# Shaping a nanobody against a Pseudomonas polyhydroxyalkanoic acid system protein

The site on this Pseudomonas polyhydroxyalkanoic acid system protein posed a problem of mixed chemistry. Leucine and methionine side chains lay among arginines, a tyrosine and a glutamate, so a binder had to cover oily surface while accommodating polar groups. All structures and outcomes here were computational predictions, and none came from an experiment.

Target sequence: MARITVERAHTLGKAGARAKAEKLASKLKERYGLEPSWSGDTLNLKRSGVKGTVLVAEDSLRIEVELGLLMSAMSGTLKSEIEKALDKTLA

Starting nanobody: QVQLQESGGGLVQAGGSLRLSCAASGNTDAIRDVGWYRQAPGKEREFVAAIFQGGFTLYADSVKGRFTISRDNAKNTVYLQMNSLKPEDTAVYYCASLFSGYWGQGTQVTVSS

Predicted structure:
């Protein structure tokens, strides 16, 4: 099992970061089929075999993804892609 | 309920090409998200390439630029085009349905120098 953690700072405030998190989630849904759902300040991203969260804070966004056995073998490549997607979203 | 079957393996000289196929029977969702993996003798199974439901693809660094993954939804099949093959690519290649957890039985690729 592998766990990906990606975190970036921002100056958007919570409302702005929440909008960015939704844009990121839409991209991840399009690419990977992850279904987003909000629980407070946490955006859950789910699909069978993958469990992800985007934690929205006043000055940061933190993505955590737990990968099942099949997906764990691509964790480094997938982390790099998630970092690129987050950087583009926050740019 | 889902079966994945690899084909297209064989013996090829270094520099040559092969195209592997991963055909699904049963549930058509099985080819939405497919990964290719390979395992050489005495080594751990490693990731090669993946194609996801939106058409997005990922490649291991060791094959990037040489291998291309694609999908034909009409034939319920995913392909791995392998160009510029090296002896280091010698392995059993497996396809897998990434989010459903089904594996194929594997196809041998042997690259001679």
């Amino acid at each position: 099992m592998a766990r990906i953690t990606v975190e970036r700072a921002h100056t958007l405030g919570k409302a702005g970061a929440r909008a960015k998190a939704e844009k990121l989630a839409s991209k991840l849904k399009e690419r990977y089929g992850l279904e987003p759902s909000w629980s407070g300040d946490t955006l859950n991203l789910k699909r069978s075999g993958v469990k992800g969260t985007v934690l929205v804070a006043e000055d940061s966004l933190r993505i955590e993804v737990e990968l099942g056995l099949l997906m764990s073998a691509m964790s480094g490549t997938l982390k790099s892609e998630i970092e690129k997607a987050l950087d583009k979203t926050l740019a | 309920q889902v079966q994945l079957q690899e084909s297209g393996g064989g013996l090829v000289q270094a520099g040559g090409s092969l195209r592997l196929s991963c055909a699904a029977s049963g549930n058509t969702d099985a080819i939405r998200d497919v990964g290719w993996y390979r395992q050489a003798p005495g080594k751990e199974r490693e990731f090669v390439a993946a194609i996801f439901q939106g058409g997005f693809t990922l490649y291991a660094d060791s094959v990037k630029g040489r291998f291309t993954i694609s999908r034909d939804n009409a034939k319920n099949t995913v392909y791995l085009q392998m160009n510029s093959l090296k002896p280091e690519d010698t392995a059993v290649y497996y396809c897998a349905s990434l989010f459903s957890g089904y594996w194929g039985q594997g196809t041998q690729v042997t690259v001679s120098s």

Numbering runs sequentially along each chain, without an antibody scheme. Edits always refer to the binder, whose binding loops are CDR1, CDR2 and CDR3.

Initially, the binder's framework residues Tyr37, Phe47 and Trp103 covered target Leu70, Ala73 and Met74. CDR2 lay across target Arg31, Tyr32, Thr77 and Glu81, while CDR3 reached both methionines and CDR1 contacted target Arg47. Each trial edited the running best.

## 1. Polar residues in two loops

F56T and L58E in CDR2, with L98N and F99S in CDR3, scored far below the starting design. The two phenylalanines had rested on target Arg31, Tyr32, Arg47, Val50 and Met71, and the leucines on Met71, Met74, Thr77 and Glu81. No reliable complex emerged, plausibly because so much nonpolar surface vanished at once.

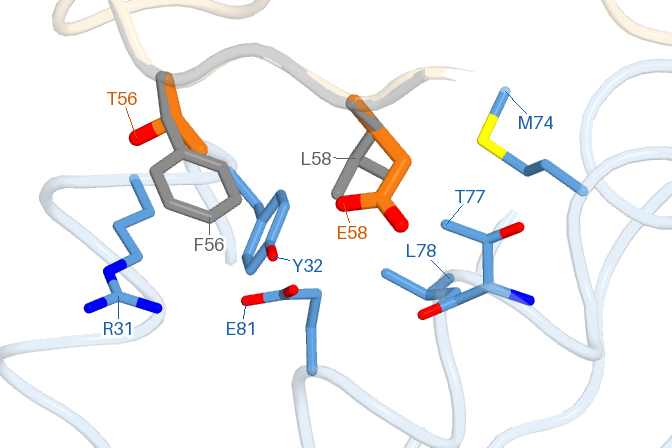
L58E and F56T overlaid on the earlier pose near target Arg31, Tyr32 and Glu81, with old side chains gray, new ones orange and target residues blue. Here and below, any dashes link polar atoms that lie close in one sampled model; the text counts only contacts that most of the models share.

## 2. Aromatic exchanges and loop edits

D29A (CDR1), F56H (CDR2), F99Y and S100L (CDR3) were predicted to boost binding and became the running best. His56 preserved the packing on target Arg31 and Tyr32 and added a hydrogen bond to Tyr32, as its ring nitrogens allow. Tyr99 exchanged the phenylalanine's packing for a bond from its backbone to target Ser48. Positions 29 and 100 made no lasting contact, and binder Ala96 and Leu98 lost some packing. The new bonds may have helped, but no edit was isolated.

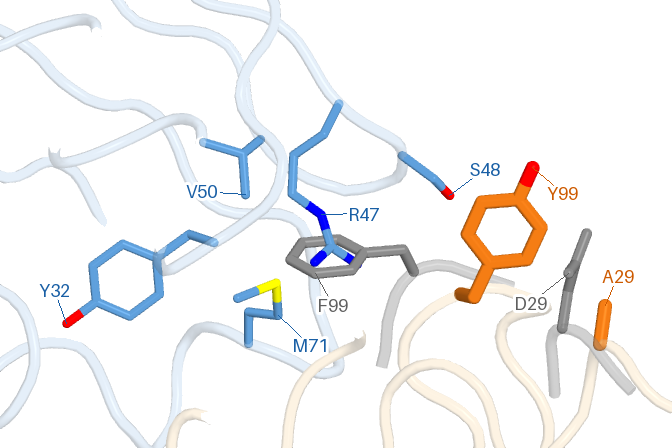
F99Y and D29A, with target Tyr32, Arg47, Ser48 and Met71.

## 3. Two leucines

L58K with L98A was predicted to be very harmful. Binder Leu58 had lain against target Tyr32, Thr77 and Glu81, and Leu98 against Met74. Lysine could in principle pair with Glu81, but the variant found no dependable pose, suggesting that charge could not replace the lost packing.

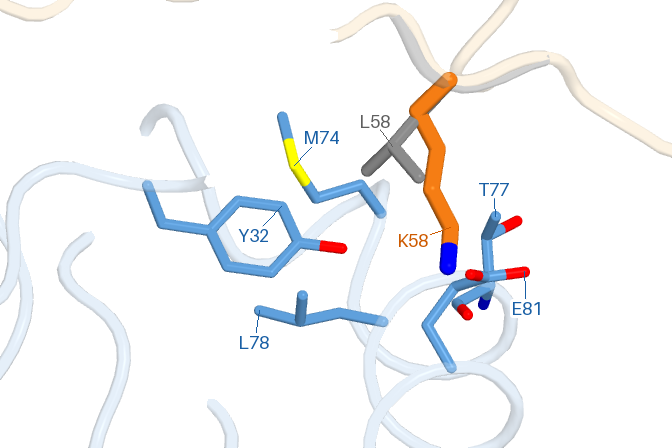
L58K overlaid on the earlier pose, with target Tyr32, Thr77 and Glu81.

## 4. Glutamates near target arginines

D33E in CDR1 and H56E scored far below the running best. Glu33 retained the salt bridge to target Arg47. Glu56 still touched target Arg31 but lost both packing and hydrogen bonding with Tyr32, and binder Tyr99 lost its bond to Ser48. A ring seemed to suit position 56 better than an acid.

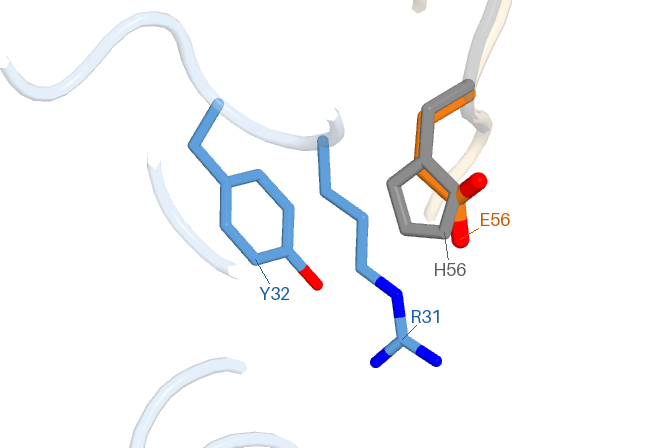
H56E beside target Arg31 and Tyr32.

## 5. Edits across three loops

Together, D33E, A50S, Y99T and Y102L were predicted to diminish binding sharply. Binder Asp33 and Tyr99 had bonded to target Arg47 and Ser48, whereas Ala50 and Tyr102 only grazed Met74 and Leu70. Without a credible complex, the cause remained unclear.

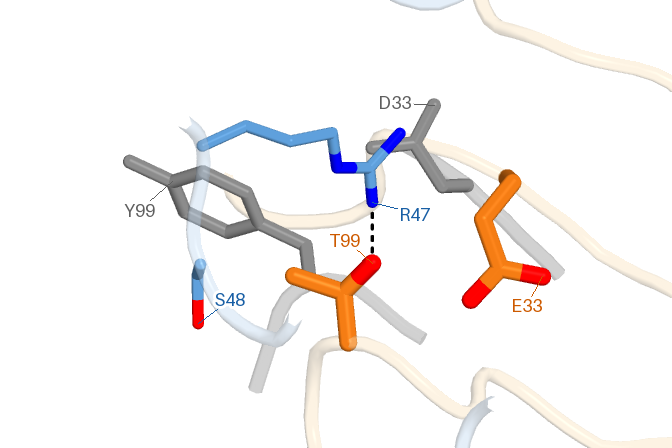
Y99T and D33E, with target Arg47 and Ser48.

## 6. Large rings at 33 and 101

D33Y and G101W scored far below the running best. Tyr33 gave up the salt bridge to target Arg47. In CDR3, where glycine had merely brushed target Leu70, Trp101 bonded to Ser48 and packed against Ser48, Gly49, Leu70 and Met71. Binder Leu98 gained a backbone bond to target Arg47 but left Met74, so the added bulk may have displaced useful packing.

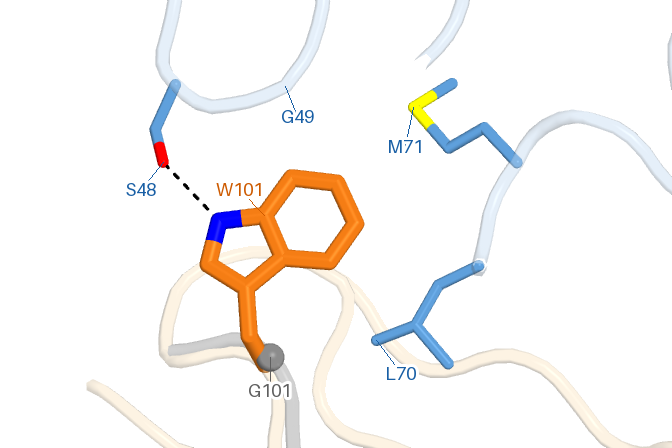
G101W among target Ser48, Gly49, Leu70 and Met71.

## 7. Amides at 52 and 98

A large loss of binding was predicted for F52N (CDR2) with L98Q. Binder Phe52 had contacted target Tyr32 and Met71, and Leu98 had contacted Met74. No convincing pose remained, perhaps because amides are costly to bury against methionines.

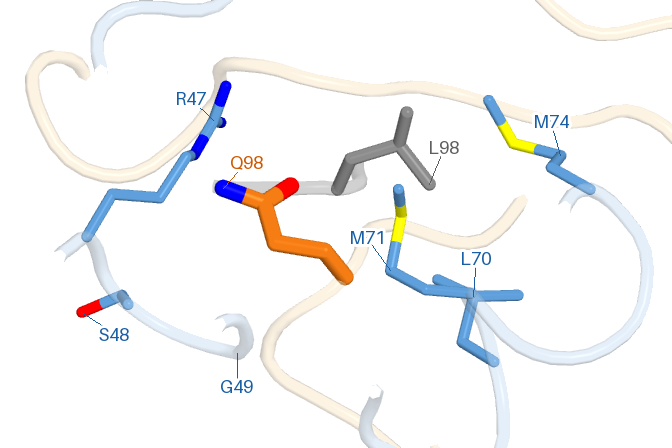
L98Q near target Leu70, Met71 and Met74.

## 8. Aromatics at 58 and 102

The pair L58Y and Y102F was predicted to be strongly harmful. Tyr58 kept the leucine's partners and hydrogen-bonded to target Tyr32, but binder His56 lost its hold on that residue. Phe102, like the tyrosine before it, scarcely reached target Leu70. Despite new packing on target Met74, competition for Tyr32 may have been costly.

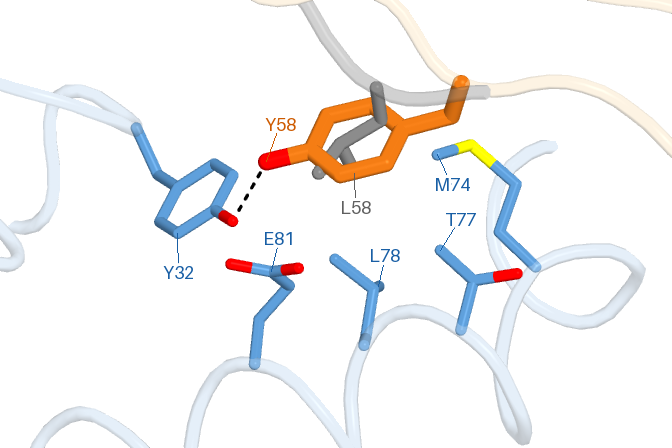
L58Y with target Tyr32, Met74, Thr77 and Glu81.

## 9. Small residues in CDR2

G54S with T57V scored above the running best and replaced it. Where glycine had made no stable contact, Ser54 packed against target Arg31 and hydrogen-bonded to its backbone, a role suited to a short hydroxyl side chain. Position 57 stayed off the target, making serine the likelier contributor.

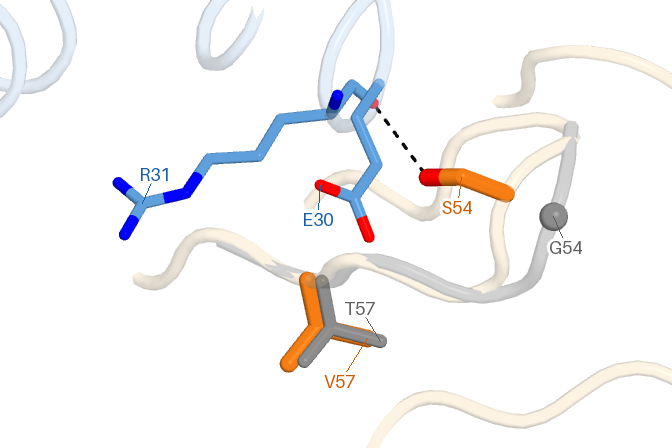
G54S and T57V, with target Glu30 and Arg31.

## 10. Bulk at 58 and 101

L58W and G101I were predicted to diminish binding. Trp58 extended the leucine's packing to target Met74 and Leu78 and bonded to Tyr32, while Ile101 gained packing on Ser48 and Leu70. As in trial 8, binder His56 lost target Tyr32, suggesting that a large ring at 58 crowded it out.

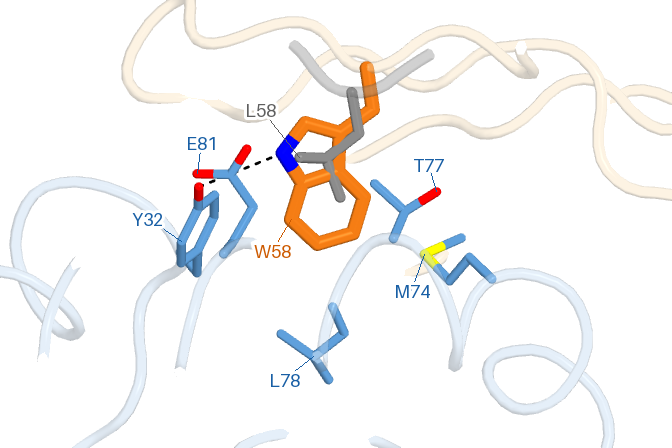
L58W against target Tyr32, Met74, Thr77, Leu78 and Glu81.

## 11. Alanine and proline

D33A with G101P fell far below the running best in score. The salt bridge to target Arg47 and the faint contact with Leu70 disappeared, and binder Leu58 left target Tyr32, although binder Tyr99 gained contacts. Proline may have constrained CDR3, but its effect could not be separated from the lost charge.

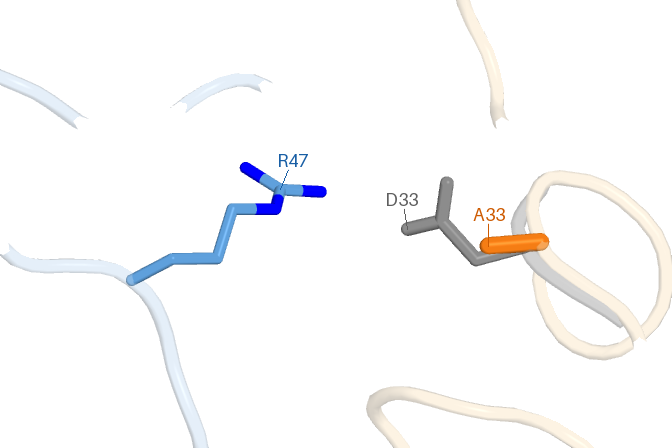
D33A near target Arg47.

## 12. Positions 58 and 97

L58P and S97A (CDR3) were predicted to weaken binding greatly. Pro58 lost target Tyr32 and hardly reached Thr77 and Glu81, while binder His56 switched its hydrogen bond from Tyr32 to Glu81. Position 97 still only skimmed target Leu70, so proline was the more probable cause.

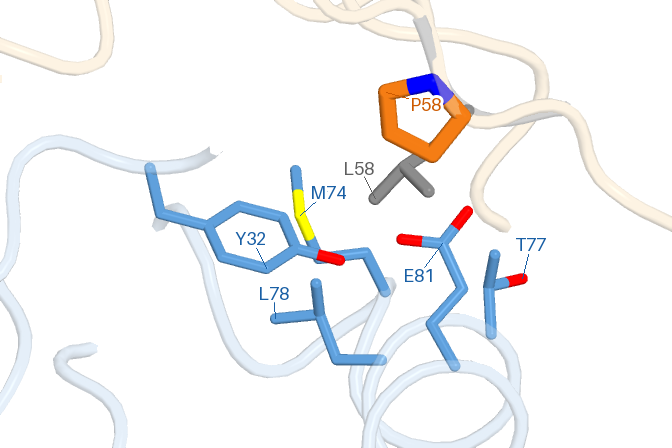
L58P with target Tyr32, Thr77 and Glu81.

## 13. Conservative exchanges

F52Y with L98I scored far below the running best. Tyr52 still packed on target Tyr32, and Ile98 settled on Met71 where leucine had lightly touched several residues. Binder Tyr99 lost its bond to target Ser48, but these modest shifts did not readily explain so large a drop.

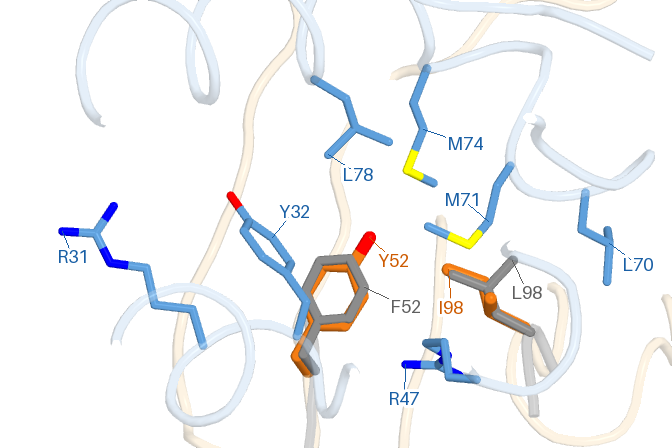
F52Y and L98I, with target Tyr32, Met71 and Met74.

## 14. The end of CDR3

G101A and Y102F were predicted to be harmless, scoring about level with the running best, which was retained. Both positions remained at the fringe of target Leu70. This tolerance pointed to L58Y as the likelier problem in trial 8.

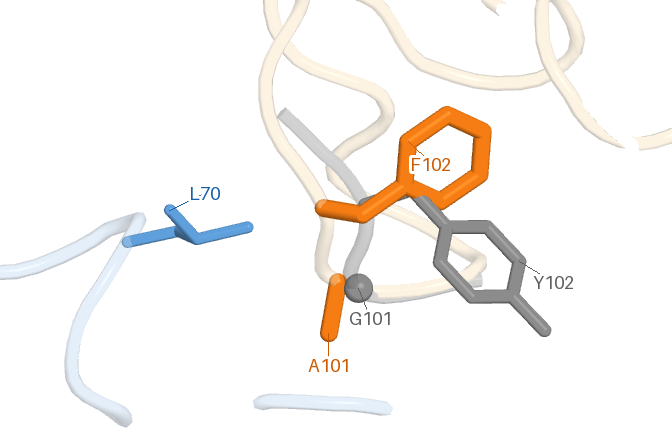
G101A and Y102F beside target Leu70.

## 15. Tyrosines and changes of charge

D33N, F52Y, H56Y and L100E were together predicted to be severely harmful. Binder Asp33 had paired with target Arg47, Phe52 and His56 had engaged Tyr32, and Leu100 had lacked a steady partner. No trustworthy pose was obtained, and the edits could not be judged separately.

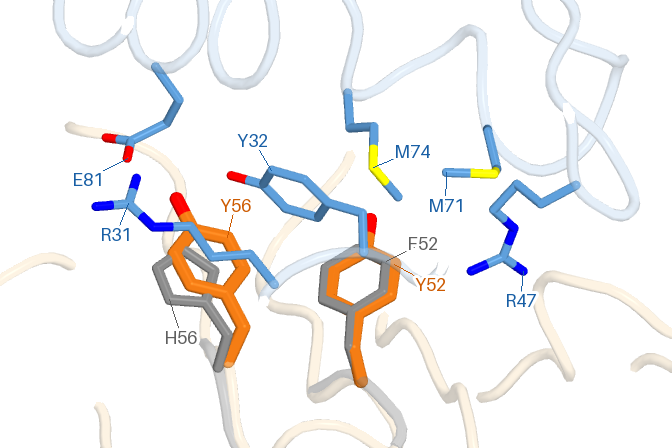
H56Y and F52Y overlaid on the earlier pose near target Arg31 and Tyr32.

## 16. Position 33 and three tyrosines

D33N, Y59L (CDR2), Y99H and Y102N scored below the running best. Asn33 lost the salt bridge to target Arg47, and His99 lost the backbone bond to Ser48. Position 59 still grazed target Thr77, while Asn102 withdrew from Leu70. New packing by binder Ala96 apparently did not compensate.

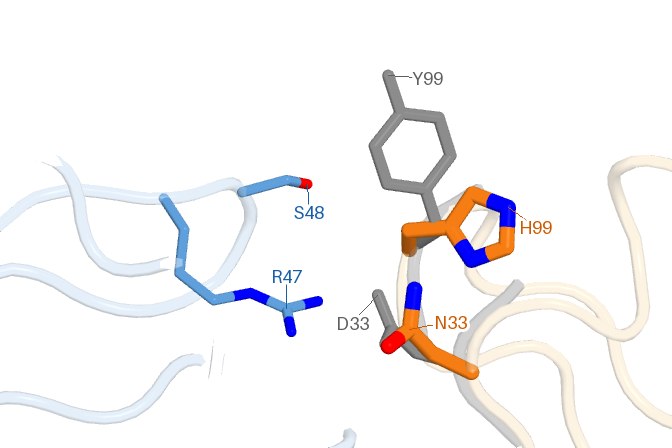
Y99H and D33N, with target Arg47 and Ser48.

## 17. Positions 33 and 53

Combining D33N with Q53R (CDR2) was predicted to be helpful, and this variant became the running best. Asn33 only brushed target Arg47, and Arg53, like the glutamine it replaced, had no steady partner. However, binder Tyr37 and Ala96 gained packing on target Leu70, and Leu98 on Met71. Closer nonpolar contact may have outweighed the lost salt bridge.

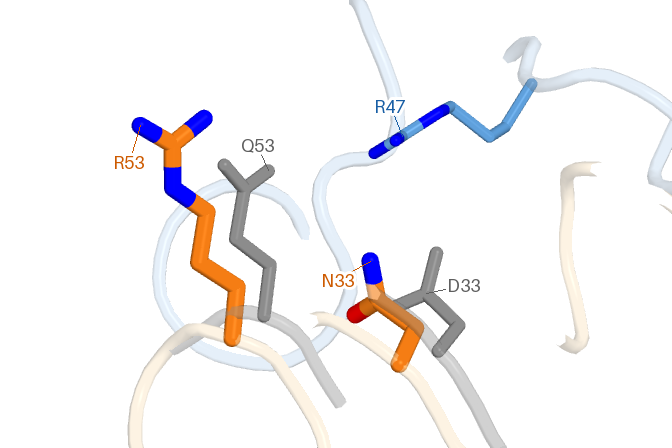
D33N and Q53R, with target Arg47.

## 18. CDR1 and position 57

T28I, I31L and R32N in CDR1, with V57T, left predicted binding essentially unchanged and were not kept. None of these positions held the target before or after. The tolerated return to threonine was consistent with Ser54 driving the gain in trial 9.

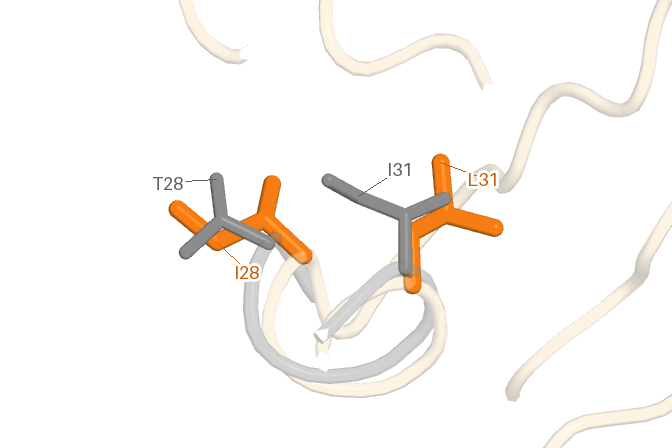
T28I and I31L, with no target residue close enough to be drawn.

## What the target wants from a binder

The design from trial 17 was best overall, with a confidently modelled interface and a score far above the start. It carried D29A, D33N, Q53R, G54S, F56H, T57V, F99Y and S100L.

Final nanobody: QVQLQESGGGLVQAGGSLRLSCAASGNTAAIRNVGWYRQAPGKEREFVAAIFRSGHVLYADSVKGRFTISRDNAKNTVYLQMNSLKPEDTAVYYCASLYLGYWGQGTQVTVSS

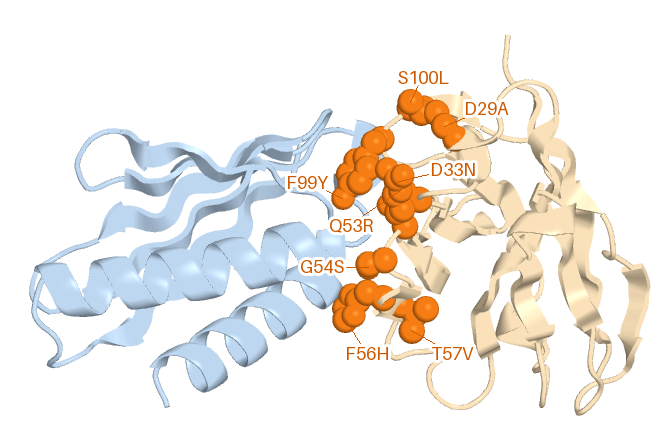
The final complex, with the target pale blue, the binder pale orange and side chains differing from the start as orange spheres.

The predictions favored nonpolar cover for target Leu70, Met71, Ala73 and Met74, supplied by binder Tyr37, Phe47, Ala96, Leu98 and Trp103, with Tyr37 also bonding to the backbone of Leu70. Around target Arg31 and Tyr32, they favored phenylalanine at 52, a small hydroxyl at 54 and a hydrogen-bonding histidine at 56. Leucine at 58 suited target Thr77 and Glu81. Binder Tyr99 ultimately packed on target Arg47 and Met71 and formed hydrogen bonds with Ser48 and the backbone of Tyr32.

The salt bridge from position 33 was dispensable, at least alongside Arg53. Although edits were always tested in combination, the predictions disfavored variants that replaced Phe52, Leu58, Leu98 or Tyr99, put an acid at 56, or placed proline or a bulky residue at 101.